The target is an HTH domain protein from Bacillota: MEKHRRNIGEVSGIEQQIELNDTQKKIIKLLLEDNQLSAIKLADRIGIASRNIESNIKKLKELGILIRHGSPKNGYWEVTLTY

The starting nanobody, numbered sequentially rather than by an antibody scheme, is: DVQLVESGGGLVQPGGSLRLSCAASGFDSIFKGMGWFRQAPGKEREFIGAIDWGSGRPFYAISEKGRFTISRDNSKNTLYLQMNSLRPEDTAVYYCAKVLGTRGGYRLVIGYWGQGTLVTVSS

Predicted structure:
Amino acid sequence: MEKHRRNIGEVSGIEQQIELNDTQKKIIKLLLEDNQLSAIKLADRIGIASRNIESNIKKLKELGILIRHGSPKNGYWEVTLTY
Amino acid sequence: DVQLVESGGGLVQPGGSLRLSCAASGFDSIFKGMGWFRQAPGKEREFIGAIDWGSGRPFYAISEKGRFTISRDNSKNTLYLQMNSLRPEDTAVYYCAKVLGTRGGYRLVIGYWGQGTLVTVSS
Repeated sequence: MEKHRRNIGEVSGIEQQIELNDTQKKIIKLLLEDNQLSAIKLADRIGIASRNIESNIKKLKELGILIRHGSPKNGYWEVTLTY
Repeated sequence: DVQLVESGGGLVQPGGSLRLSCAASGFDSIFKGMGWFRQAPGKEREFIGAIDWGSGRPFYAISEKGRFTISRDNSKNTLYLQMNSLRPEDTAVYYCAKVLGTRGGYRLVIGYWGQGTLVTVSS
């Protein structure tokens, strides 16, 4: 049996699949453009309630996709992307 | 809007081959990978493999037996799945998706799905 999978293109350890909803994708897109946007600004730009934005940010943090750096007032968001 | 359209599915005999295509359109600056999944009747959707779009480097699920090859044509914005030595157990709806891995984890984030193309492997 050929063992070519072991040399190139082998993926080990993909154990979880996470689907992003449309709000989460919009949050990520906007934070990639301006990583200091507040929840209020995100809510305004996306057109939904601030509480919905905060819930989705919390979920994105739990997934490890967003990391907050610095203080609540003067910090910024890091979007963790891999390739 | 991002759209992914799979094609190339159909009926094939055991031992046969098929090549699936997934044509992508629309703007997306987030998801740098594309991948293939499948869902057999009564089963959960299963990851097959993905490709990093920039490098063209494919990644395959650990369970993948080496019968499938993922490739892409950057000029046509099209993802391919070459399936060889097909078995009845490969019968499923095959989906392409735009995907990204997360830093430091073995997680796959899916941003967009195609509509699926049915592959039936039967005598």

Every structure and binding outcome here comes from a prediction, and nothing has been measured.

Round 1 makes the substitution I110V in the binder's CDR3, and predicted binding is weaker. In the starting design, I110 rests against target Q17 and E19, while its backbone hydrogen bonds to the backbones of target I18 and L20. Valine is one carbon shorter and may cover that surface less well, but the variant has no reliable pose in which to check this. The starting design remains the parent, meaning the best design so far, on which the next round builds.

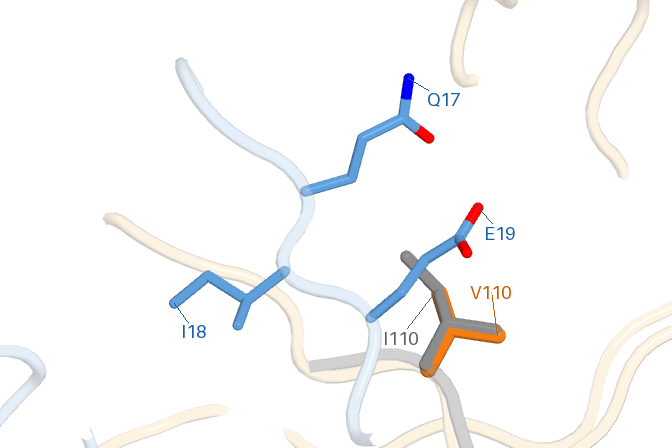
I110V beside target Q17, I18 and E19, with the old side chain in gray, the new one in orange and target residues in blue. In every panel, a dashed line is a polar contact in that particular model; the text counts only contacts that most of the models share.

Round 2 pairs T102N with Y106F, both in CDR3, and predicted binding is about the same. Binder position 102 only grazes target T82 with either residue. F106 keeps the tyrosine's backbone hydrogen bonds to target E15 and Q16 and adds contact with target G13. The tyrosine hydroxyl seems dispensable, although the two substitutions could be offsetting each other. Neither is carried forward.

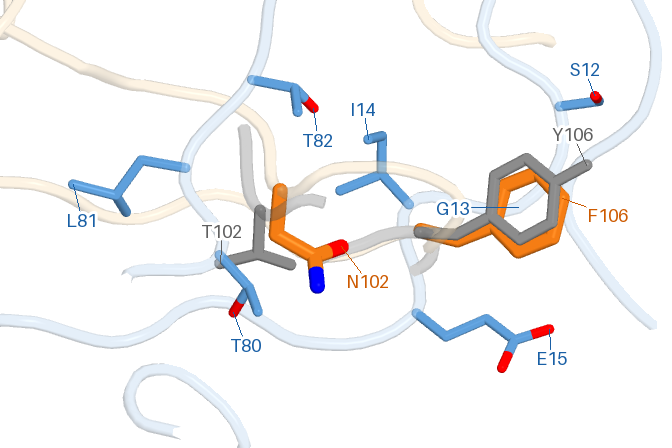
Y106F and T102N with target S12 to E15 and T80 to T82, the old binder overlaid on the new pose.

In round 3, G101D and R107I together are predicted to diminish binding sharply. The parent's G101 hydrogen bonds to target T82 through its backbone. Its R107 lies against target Q16 and I18 and hydrogen bonds to Q16 and the L63 backbone. Aspartate may crowd a close backbone approach, and an isoleucine side chain cannot donate arginine's hydrogen bonds. The variant cannot be placed with confidence, so either or both could be responsible, and the pair is dropped.

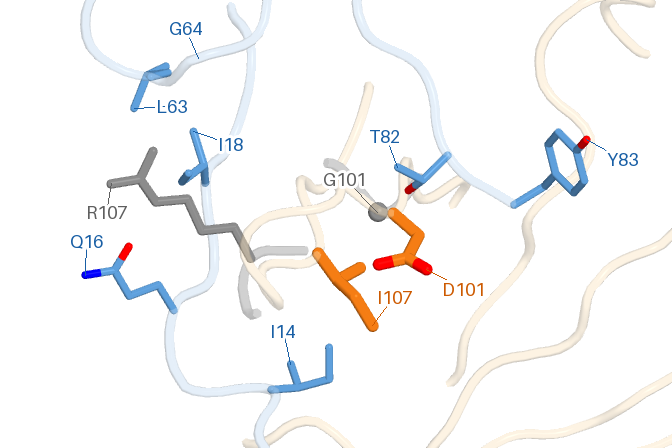
R107I and G101D, overlaid on the parent's pose, near target Q16, I18, L63 and T82.

Round 4 tries V109M in CDR3, and the variant is predicted to bind more tightly. Valine touches target L20, whereas methionine reaches both L20 and I65. A longer, flexible nonpolar side chain plausibly fills this hydrophobic patch more fully. Elsewhere, binder I30, K32 and F59 pick up contacts with target K25, L81 and E10, respectively. The V109M design becomes the parent.

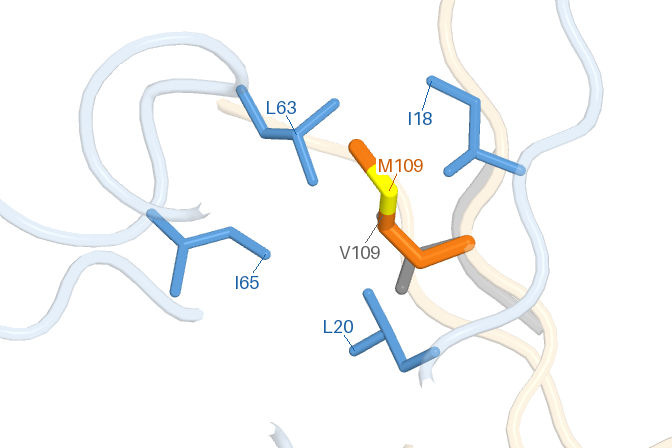
V109M among target I18, L20, L63 and I65.

Round 5 combines Y106G with I110V and comes out far behind in the prediction. Both binder positions keep their backbone hydrogen bonds, but V110 loses isoleucine's packing against target Q17 and E19, and binder F59 leaves target E10. The lost packing at 110 fits the result of round 1. Glycine may add a cost by making CDR3 floppier, though it is not tested alone. The parent stays.

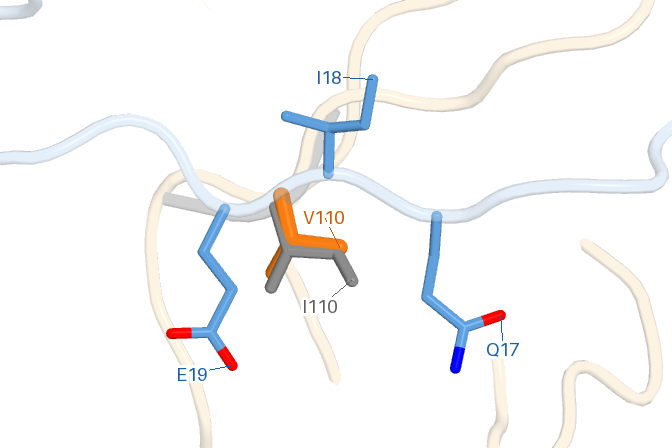
The I110V substitution with target Q17, I18 and E19.

With D52F in CDR2 and L108V in CDR3, the round 6 variant is predicted to bind more weakly. Binder D52 hardly reaches target Y83, while F52 settles against target T82. V108 keeps leucine's contact with target I14 and its backbone bonds to Q16 and I18, and adds contact with Q17. Among other rearrangements, binder F59 loses target E10 and Y83, so the local gains may come at a neighbor's expense. Neither substitution can be blamed alone, and both are set aside.

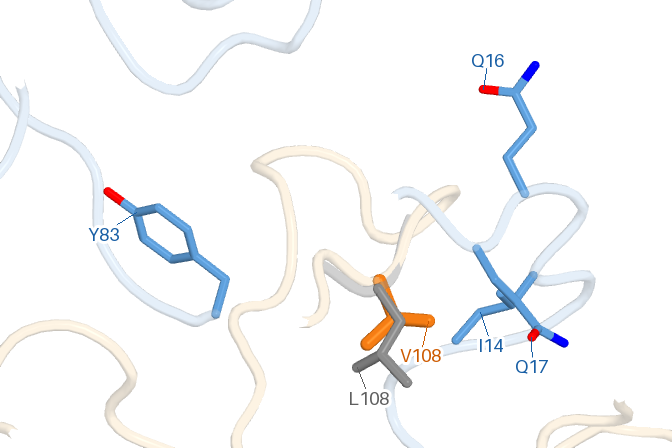
L108V next to target I14, Q16, Q17 and Y83.

Round 7 tests Y106L, which leaves predicted binding essentially unchanged. Leucine preserves the backbone hydrogen bonds to target E15 and Q16 and also leans on E15. This suggests that binder position 106 works largely through its main chain and does not need an aromatic ring. The parent keeps its tyrosine.

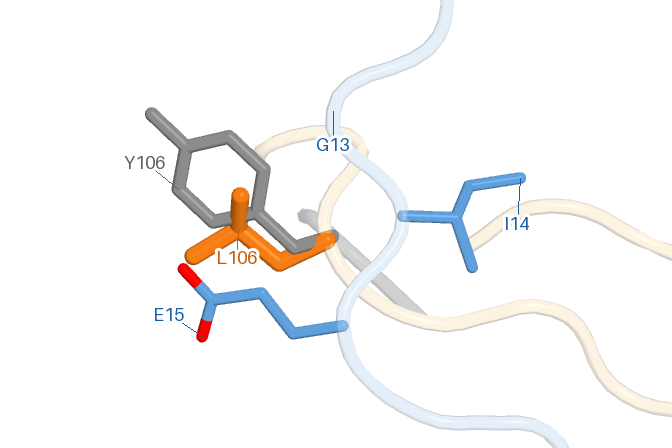
Y106L alongside target G13, I14 and E15.

Round 8 puts L100W into CDR3, and it is predicted to diminish binding. Leucine contacts target L81. Tryptophan spreads over target L81, T82 and Y83 and hydrogen bonds to the L81 backbone, while binder I30 gains contact with L81 and binder K32 loses it. These richer contacts do not explain the result, though fitting in so large a ring may have a cost. L100 stays.

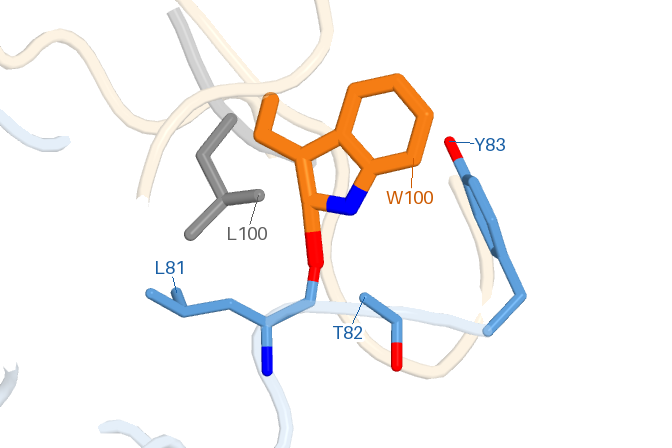
L100W with target L81, T82 and Y83.

In round 9, the CDR3 substitution R103N comes out level with the parent in the prediction. Both arginine and asparagine merely brush target T82, so the positive charge appears to contribute little in this parent. Binder F59 loses its contact with target S12, and binder Y60 its backbone bonds to target E10 and S12, with no evident penalty. The substitution is not kept.

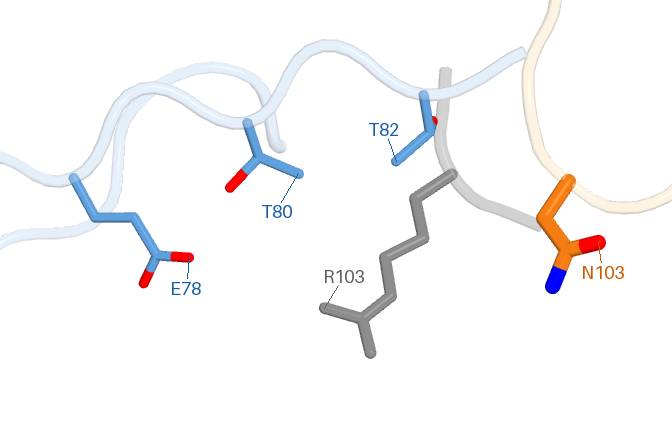
R103N near target E78, T80 and T82.

Round 10 takes T102N on its own, and predicted binding is stronger. Threonine skims target T82 and Y83, and asparagine skims only T82, while binder K32 gains contact with target Y83. The direct contacts offer little explanation, so an effect on the shape of CDR3 is a reasonable guess. Round 2 shows no gain from this substitution, but there it comes with Y106F and without M109. The parent now carries V109M and T102N.

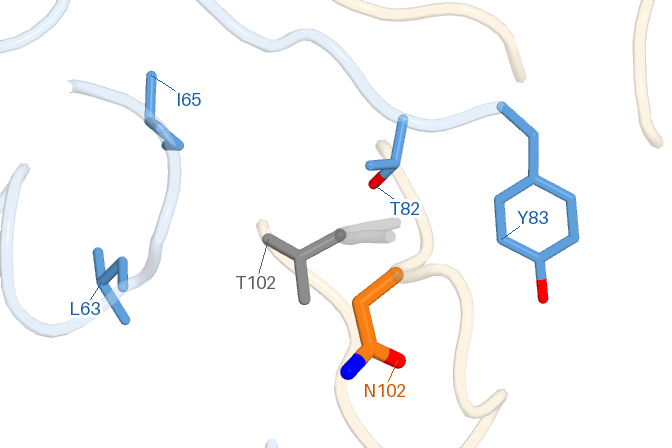
T102N with target L63, I65, T82 and Y83.

Round 11 makes K32I in CDR1 and N102F in CDR3, and predicted binding is much weaker. The parent's K32 lies against target L81 and Y83, whereas the shorter isoleucine scarcely reaches L81. F102 finds no stable partner on the target. The binder also shifts its pose, changing its contacts around target E10, V11 and E15. Lost reach at 32, an altered loop at 102 or both could account for this, and the pair is discarded.

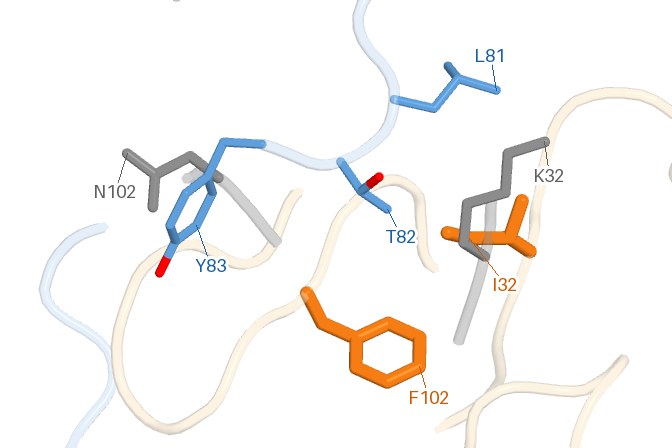
K32I and N102F beside target L81, T82 and Y83.

Round 12 brings I30V in CDR1 together with R107K, and the variant is predicted to bind far more weakly. Binder residue 30 keeps target I28 but trades K25 for K29. K107 still lies along target Q16 and I18 and bonds to the L63 backbone, yet it lacks arginine's hydrogen bond to Q16 and its packing on L63. Both changes look conservative, which suggests that size or hydrogen bonding geometry matters at one or both sites. The parent is unchanged.

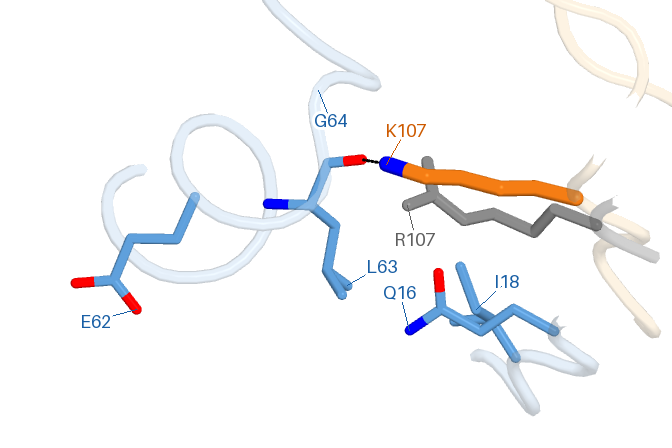
R107K among target Q16, I18, E62, L63 and G64.

In round 13, F59N in CDR2 plus G111D in CDR3 falls far behind in the prediction. The parent's F59 rests on target E10, and its G111 backbone hydrogen bonds to target K25. Asparagine gives up the aromatic surface, and aspartate, however attractive near a lysine, may not fit where glycine does. With no trustworthy pose for the variant, both explanations remain guesses. Neither substitution is retained.

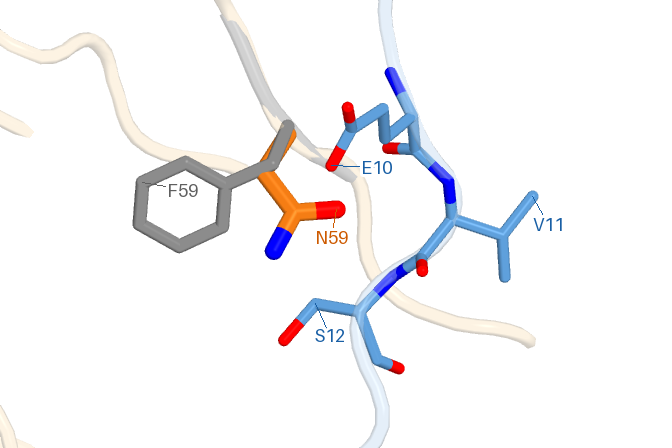
F59N, overlaid on the parent's pose, with target E10, V11 and S12.

Round 14 tries N102A, and predicted binding is weaker. Alanine grazes target T82 just as asparagine does, so the contacts do not account for the difference. Asparagine now leads both threonine and alanine in single substitutions, perhaps because it more readily adopts the backbone angles of a turn. N102 remains in the parent.

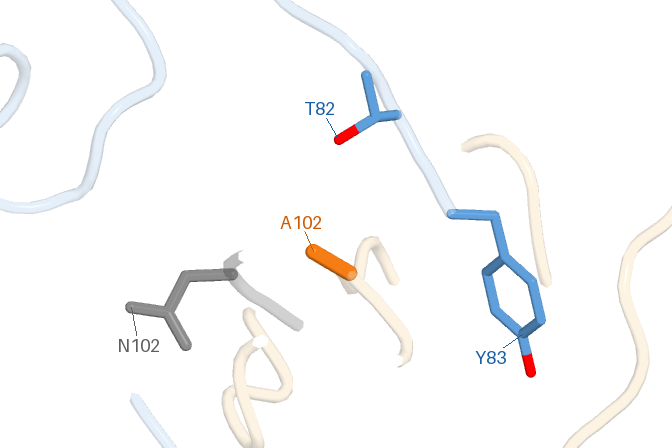
N102A next to target T82 and Y83.

Y106I, in round 15, comes out behind the parent in the prediction. The backbone bonds to target E15 and Q16 survive, but tyrosine's packing on E15 in this parent is lost, as is the contact between binder K32 and target Y83. Leucine touches E15 and is tolerated in round 7, so the trouble may lie in isoleucine branching right next to the backbone. Y106 is kept.

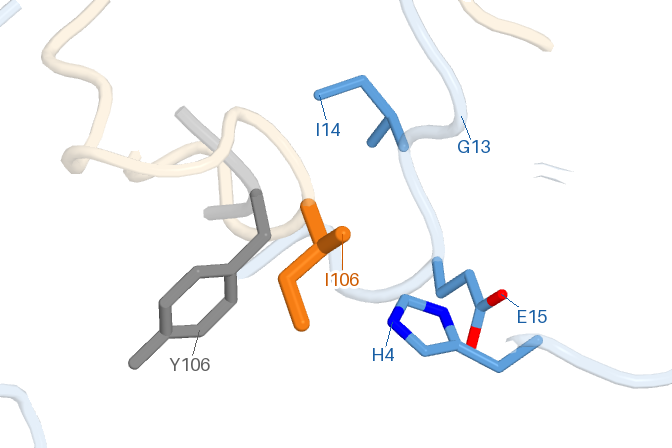
Y106I with target H4, G13, I14 and E15, the old binder overlaid on the new pose.

Round 16 makes I30S, which is predicted to diminish binding greatly. Binder I30 sits against K25 and I28 on a target helix. Serine makes only glancing contact with target I28, K29 and L32, the pose moves, and binder F59 and Y106 lose their packing on target E10 and E15. Position 30 probably acts as a hydrophobic anchor, a job that a small polar side chain does poorly. The parent keeps I30.

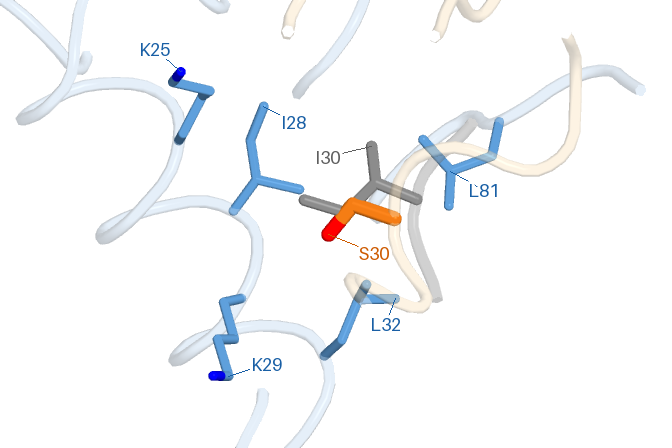
I30S near target K25, I28, K29, L32 and L81.

Round 17 tests L108Y, with no real change in predicted binding. Tyrosine holds on to the backbone bonds with target Q16 and I18, but its side chain meets target Y83 instead of I14. The pose adjusts, bringing binder F37 and R45 onto target Q17 while binder K32 leaves target Y83 and F59 leaves target E10. Gains and losses seem to balance, and the parent stands.

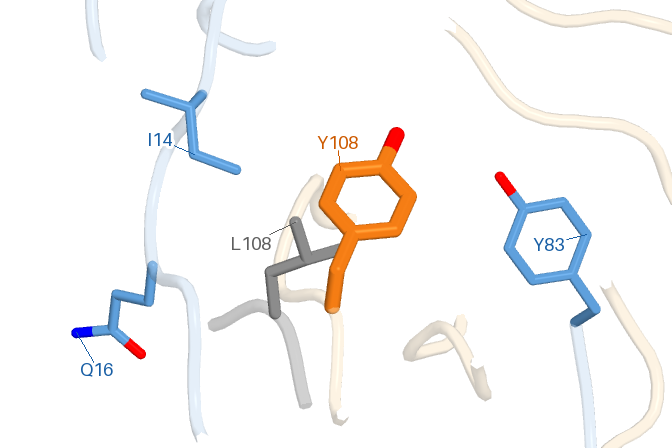
L108Y beside target I14, Q16 and Y83.

Round 18 combines P58T in CDR2 with L108V, and the pair is predicted to boost binding greatly. Binder P58 touches target G9, whereas T58 forms a backbone hydrogen bond with target E10. Proline has no amide hydrogen and restricts the main chain, so replacing it may let CDR2 pair better with this target strand. V108 retains target I14 and the backbone bonds to Q16 and I18, and both it and binder F37 gain contact with target Q17. Valine suits strands, but it is also part of the losing pair in round 6, and neither substitution is tested alone. Both are carried forward.

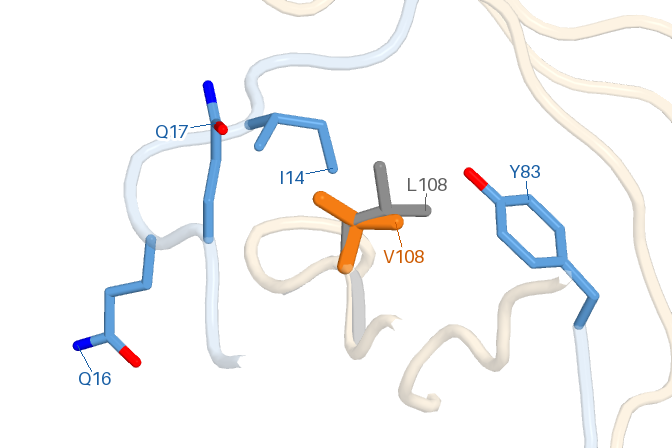
The L108V substitution among target I14, Q16, Q17 and Y83.

The best design overall is the round 18 variant, with P58T, T102N, L108V and V109M. It has a confidently modelled interface and is predicted to bind far more tightly than the start.

Its sequence is: DVQLVESGGGLVQPGGSLRLSCAASGFDSIFKGMGWFRQAPGKEREFIGAIDWGSGRTFYAISEKGRFTISRDNSKNTLYLQMNSLRPEDTAVYYCAKVLGNRGGYRVMIGYWGQGTLVTVSS

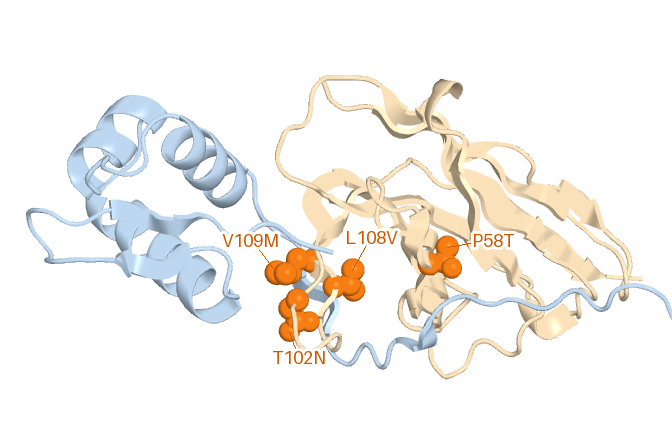
The whole final complex, with the target in pale blue, the binder in pale orange and the side chains that differ from the start as orange spheres.

For this target, the predictions favor a binder that pairs its backbone with the target's strands. Binder positions 106, 108 and 110 run along target E15 to L20, binder T58 and Y60 with I62 pair along target E10 to S12, and binder G101 adds backbone bonds to target T82 in a loop.

Around that pairing, they favor nonpolar side chains of a fitting size: isoleucine at 30 against target K25 and I28, methionine at 109 reaching target L63 and I65, isoleucine at 110 over target Q17 and E19, and leucine at 100 on target L81. Asparagine is preferred at 102 despite making little contact, and T58 with V108 is favored as a pair. Binder K32, F59, G101, R107 and G111 look worth keeping, though that evidence comes only from double substitutions. There is more latitude at 103, at 106 for leucine and at 108 for tyrosine.

The predictions disfavor shrinking the isoleucines at 30 and 110, putting isoleucine at 106 and enlarging 100 to tryptophan, where touching more of the target still gives weaker predicted binding.